Nanobody binding to the small subunit of acetolactate synthase 2

The starting design is a 121-residue nanobody (VHH) that lies across the β-strands and one loop of its target, the gammaproteobacterial acetolactate synthase 2 small subunit. All structures and outcomes here are computed predictions, and none comes from an experiment. Residues are numbered sequentially along each chain, not by an antibody scheme.

Target: MMQHQLSIRAQSRPEMLERVLRVVRHRGFQVSSMHMVSALNTDNITIELTVTSQRPVSLLSSQLSKLMGVSCVEIQQ

Starting design: QVQLVESGGGLVQAGDSLRLSCAASGLTSSIYQLGWFRQAPGREREFVASIFLKDGETYGTDSVKGRFAISRDNAKNTMYLQMNSLKPEDTAVYYCAASERKFSVLIYDYWGQGTQVTVSS

Two binder loops make most of the contact. CDR2 follows target residues V37 to T46, with D55 and E57 forming salt bridges to target R9. CDR3, from R101 to I107, crosses the strands bearing target S7, E48, E74 and Q76. Framework residues F47, G60 and K65 add contacts at the edge. Each round makes substitutions in the binder and is compared with the baseline, the best design up to that point.

1. S104D replaces a CDR3 serine that hydrogen-bonds to target S7 and E48. The result is a large predicted loss, and the binder can no longer be placed with confidence. A likely reason is that aspartate brings extra bulk and a negative charge next to the acidic E48.

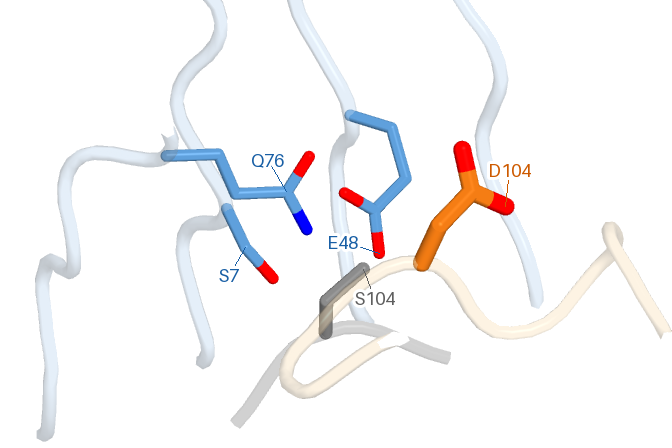
S104D beside target S7, E48 and Q76, with the old side chain in gray, the new one in orange and target residues in blue. Only one of the repeated predictions is pictured each time, with dashes for its possible hydrogen bonds; some don't hold up in repeat predictions, and the text doesn't count them.

2. F103Y and S104Y alter neighboring positions: F103 rests against target C72 and E74, and S104 bonds to target S7 and E48. The pair is predicted to be strongly deleterious. No reliable pose emerges. A ring may not fit where the serine sits, though the two effects cannot be separated.

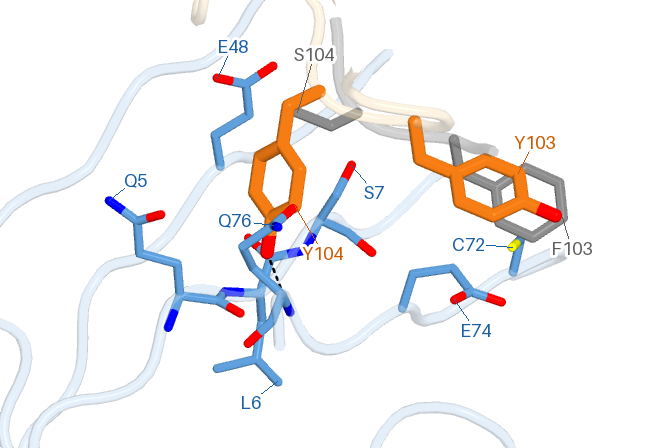
S104Y and F103Y with target S7, E48, C72, E74 and Q76.

3. F52Y, T58D and L106N span both loops. F52 only grazes target R9, T58 lies against target L40 and shares a backbone hydrogen bond with it, and L106 covers target H35, V37 and E48. This variant is predicted to bind much worse, with its placement uncertain. More polar side chains beside target L40 and V37 may give up hydrophobic contact, but no single substitution can be blamed.

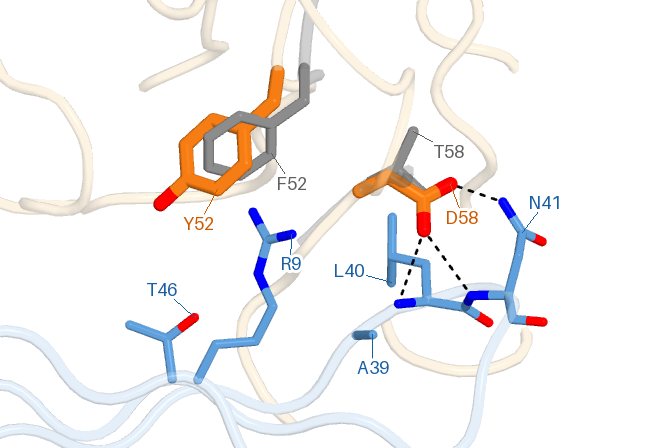
T58D and F52Y near target R9, A39, L40 and N41.

4. S104A removes the hydroxyl that bonds to target S7 and E48. It brings a predicted gain and becomes the baseline. A104 makes a backbone hydrogen bond to target E74 instead. The serine's bonds appear dispensable here, which suggests that small size matters more than polarity.

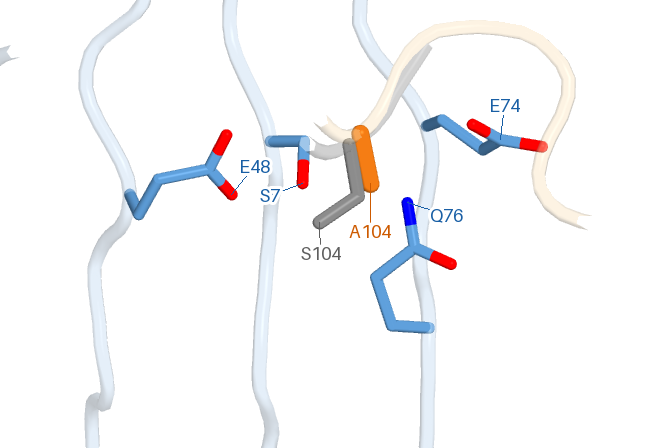
S104A among target S7, E48, E74 and Q76.

5. Y59S shortens a CDR2 tyrosine that hydrogen-bonds to target R9 and lies over target V37, S38, A39, I45 and T46. The predicted loss is large, and the complex has no dependable arrangement. Serine keeps a hydroxyl but probably can neither reach R9 nor cover the surface beneath the ring.

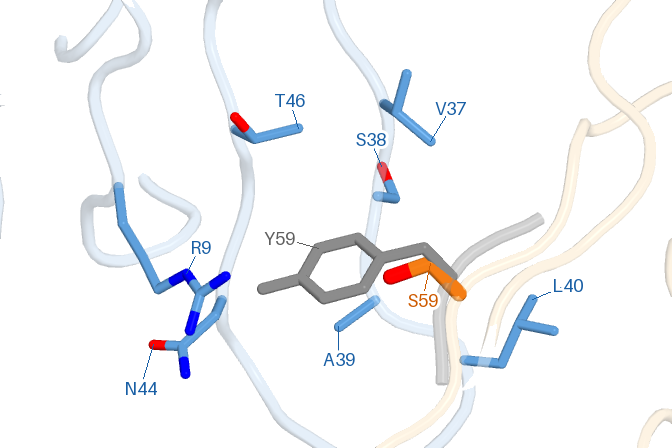
Y59S, with the variant laid onto the earlier design's pose, near target R9, V37, S38, A39 and T46.

6. T58I and F103I put an isoleucine in each loop. T58 touches target L40 and makes backbone bonds to L40 and N41, while F103 meets target C72 and E74. Together they are predicted to be beneficial, and both join the baseline. I58 keeps those bonds and also leans on N41. I103 adds contact with target S7, I8, R9 and V73, plus a backbone bond to R9. Binder Y59 trades its packing against target I45 and T46 for a hydrogen bond to T46, and F47 leaves target V37. The branched chain at 103 seems to settle between the strands better than a ring, although this round cannot divide the credit.

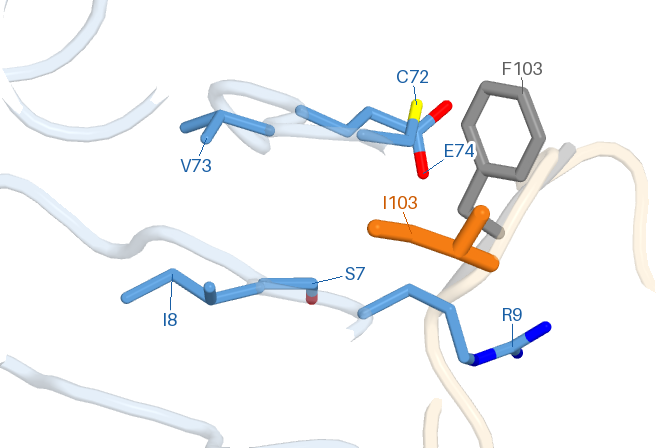
F103I with target S7, I8, R9, C72, V73 and E74.

7. Q33N in CDR1 accompanies E100R and A104S in CDR3. Neither Q33 nor E100 has a steady target contact, and A104 now only brushes target S7, E48, E74 and Q76. The variant is predicted to bind better, so all three are carried forward. S104 hydrogen-bonds to target E48, binder R101 gains a bond to the backbone of target Q76, and L106 gains a backbone bond to E48, while I103 loses target V73. N33 and R100 make no steady contact either. Arginine might suit the acidic surface from a distance, but the contacts do not show which substitution helps.

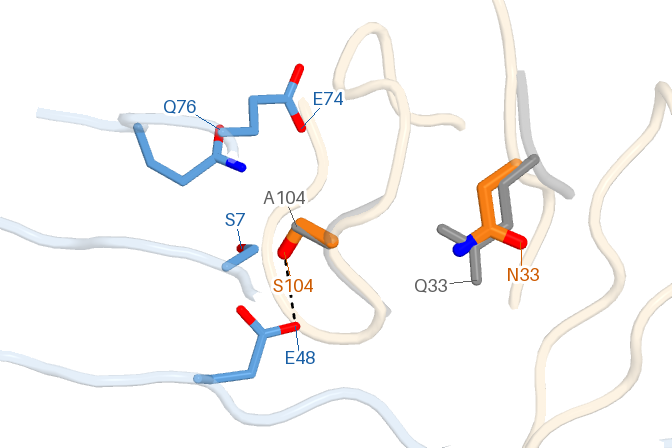
A104S and Q33N, shown with target S7, E48, E74 and Q76.

8. S104T, V105A and I107K change CDR3 residues that, respectively, bond to target E48, cover target V37 and T46, and touch target Q76. A large predicted loss follows. T104 keeps its bond, but A105 and K107 make only glancing contact, and binder Y59 and I103 lose their hydrogen bonds to target R9. Reduced nonpolar packing is a plausible cause, as is crowding from threonine's extra methyl.

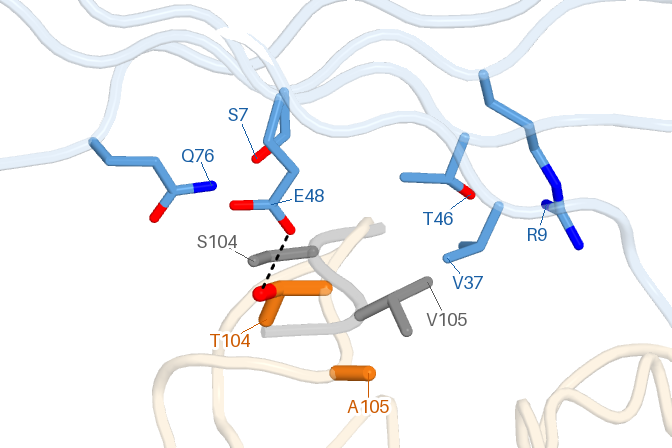
S104T and V105A with target S7, R9, V37, T46 and E48.

9. G56Q, S104N and L106V act on a glycine whose backbone bonds to target N41, the serine bonded to target E48, and a leucine against target H35 and E48. The combination is predicted to be strongly deleterious. Q56 retains its bond, but N104 loses the one to E48, and V106 gives up both H35 and its backbone bond to E48. At target R9, a salt bridge from binder D55 replaces the bonds from Y59 and I103. A looser hold around E48 may explain the loss.

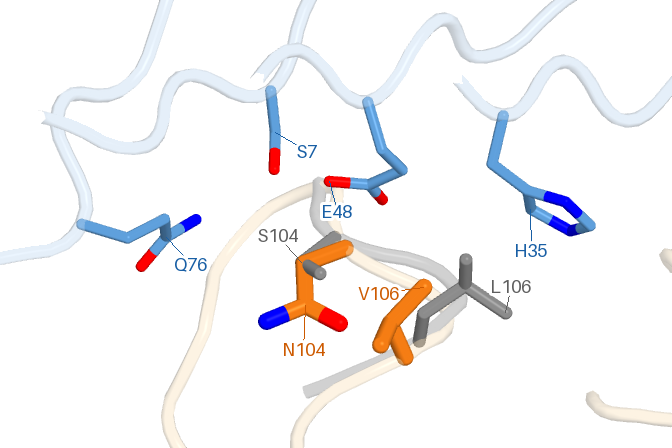
S104N and L106V beside target S7, H35, E48 and Q76.

10. K102M, I103F and V105A all fall in CDR3. K102 lies along target E74, I103 spans target S7, I8, R9, C72 and E74, and V105 covers target V37 and T46. This design is predicted to bind far worse. All three new residues keep a backbone bond, but F103 reaches only C72 and E74, and M102 and A105 lose their packing. Binder Y59 also loses its bonds to target R9 and T46. Backbone bonds alone seem insufficient to hold the loop well.

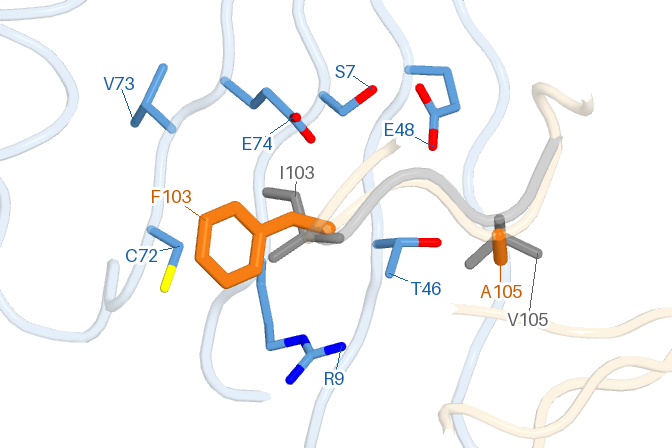
I103F and V105A with target S7, R9, T46, E48, C72 and E74.

11. I58D, Y59K and I103F replace the isoleucine against target L40 and N41, the tyrosine bonded to target R9 and T46, and the isoleucine between target R9 and C72. The outcome is a large predicted loss, with no trustworthy pose. Aspartate is probably a poor neighbor for L40, and lysine may be repelled by R9, but neither is tested alone.

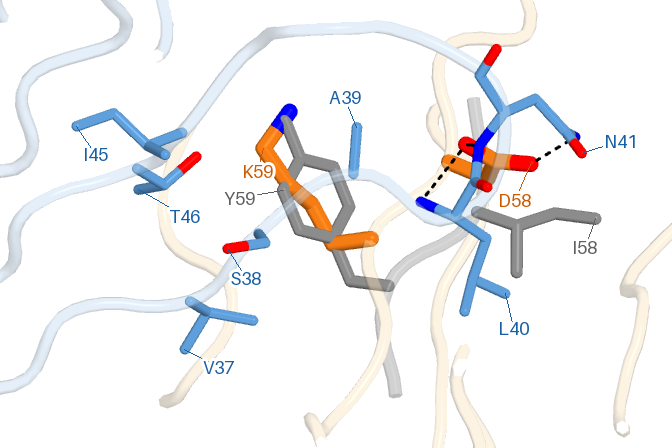
Y59K and I58D along target V37, S38, A39, L40 and N41.

12. I103F, on its own, replaces the residue touching target S7, I8, R9, C72 and E74. It is predicted to be deleterious. The ring keeps only C72 and E74 and forfeits the backbone bond to R9, while binder L106 loses its bond to target E48. This supports a contribution from isoleucine in round 6. The loss is smaller than in rounds 10 and 11, so the other substitutions there probably add their own cost.

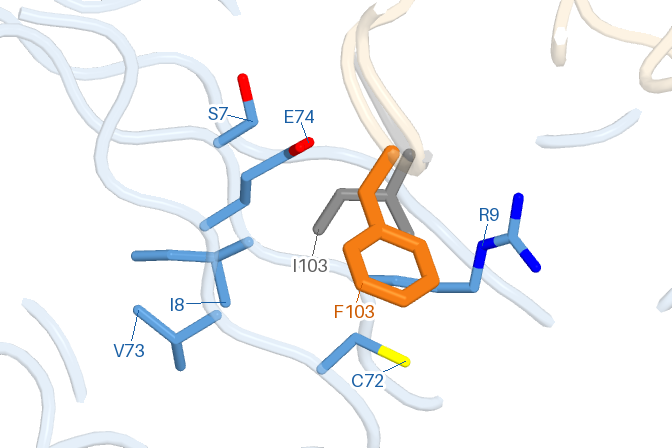
I103F among target S7, I8, R9, C72 and E74.

13. I103V trims one carbon from the same side chain, which bridges target S7, I8 and R9 to C72 and E74. Valine is predicted to bind worse. It touches the same residues but lacks the backbone bond to R9. Binder R101 loses its bond to the backbone of target Q76, and L106 its bond to target E48. Isoleucine's particular length and shape may seat the whole loop.

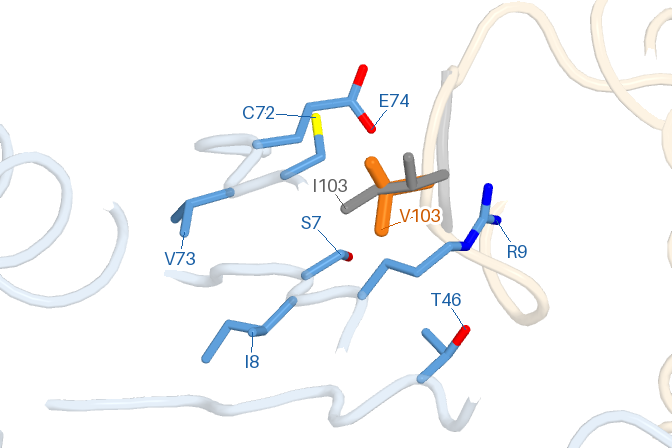
I103V among target S7, I8, R9, C72 and E74.

14. Y59H, K102L and S104R replace residues that bond to target R9 and T46, to target E74, and to target E48, respectively. They give a large predicted loss, and the binder's position becomes uncertain. Histidine has less reach than tyrosine, and arginine may be too big for position 104 despite complementing E48 in charge. Either could contribute, as could the loss of lysine beside E74.

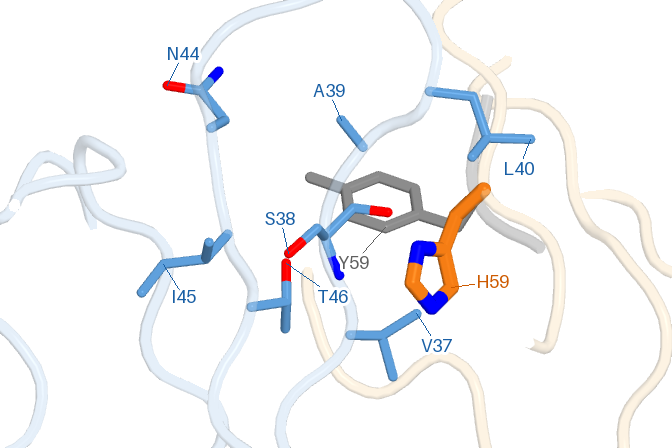
Y59H, with the variant laid onto the earlier design's pose, near target V37, S38, A39 and T46.

15. Y59F, S104L and L106F remove the hydroxyls bonded to target R9, T46 and E48, and enlarge the residue against target H35. The set is predicted to be strongly deleterious. F59 keeps the ring's contacts without its hydrogen bonds. L104 presses against target S7, E48 and Q76, and F106 adds target V37 but loses the backbone bond to E48. Binder I107 leaves Q76. The added nonpolar contact apparently fails to offset the lost bonds or possible crowding.

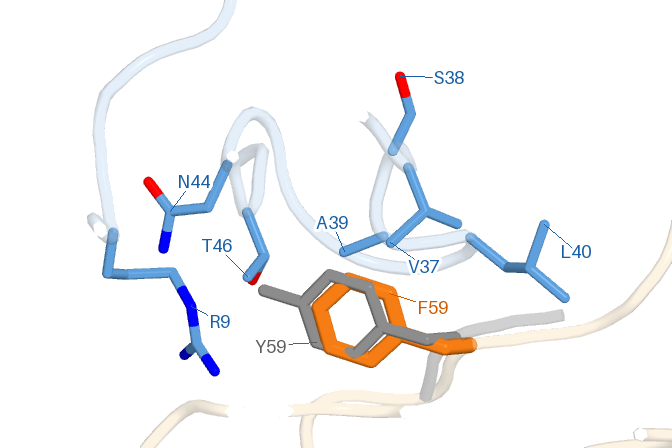
Y59F with target R9, V37, S38, A39 and T46.

16. F52H and I58E change a ring that only skims target R9 and the isoleucine against target L40 and N41. The variant is predicted to bind worse. Both new residues keep much the same contacts. Elsewhere, binder D55 gains a salt bridge to R9, E57 leaves target A39, and L106 loses its bond to target E48. A charge beside L40 may be unfavorable, but the contacts give no clear explanation.

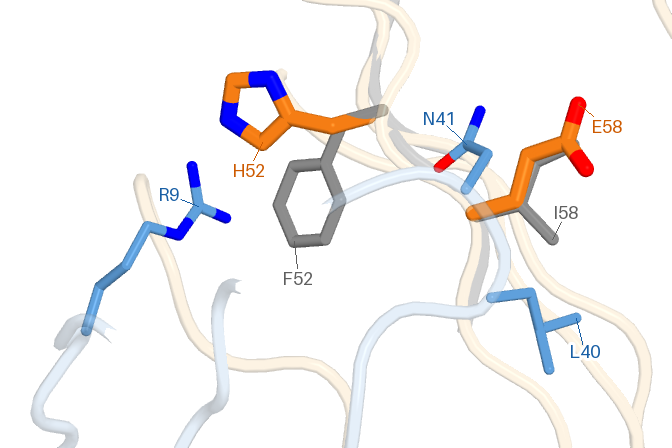
I58E and F52H near target R9, L40 and N41.

The best design is the baseline from round 7, which differs from the start by Q33N, T58I, E100R and F103I. It is predicted to bind far better than the start, and its interface is modelled with confidence.

Final design: QVQLVESGGGLVQAGDSLRLSCAASGLTSSIYNLGWFRQAPGREREFVASIFLKDGEIYGTDSVKGRFAISRDNAKNTMYLQMNSLKPEDTAVYYCAASRRKISVLIYDYWGQGTQVTVSS

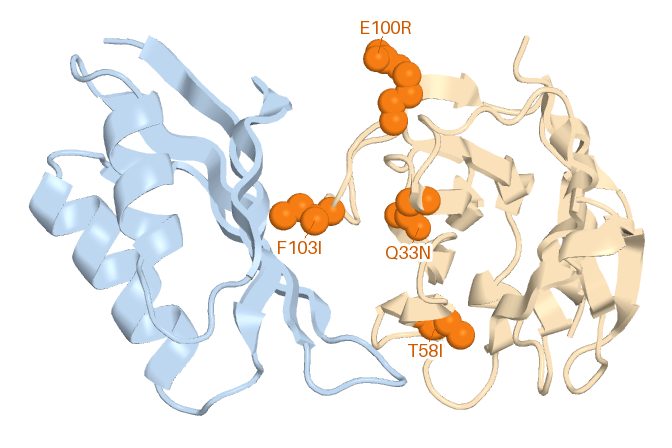
The whole final complex, with the target in pale blue, the binder in pale orange and side chains that differ from the start as orange spheres.

The predictions favor a binder that holds this target with both CDR2 and CDR3. In CDR2, the clearest preference is for tyrosine at 59, with its ring over target V37 to A39 and its hydroxyl toward target R9 and T46. The best design also has an acidic E57 paired with R9 and a nonpolar I58 against target L40. Every variant with an acid at 58 fares worse, though each carries other substitutions.

In CDR3, the predictions favor isoleucine over phenylalanine or valine at 103, reaching from target S7 and R9 to C72 and E74. Position 104 appears to need a very small residue, serine or alanine, beside target E48. On weaker evidence from combined substitutions, they favor keeping K102 along target E74, V105 over target V37 and T46, L106 against target H35, and I107 at target Q76. The changes they most discourage are an acid or added bulk at 104, loss of the tyrosine at 59, and shortening of the aliphatic side chains in CDR3.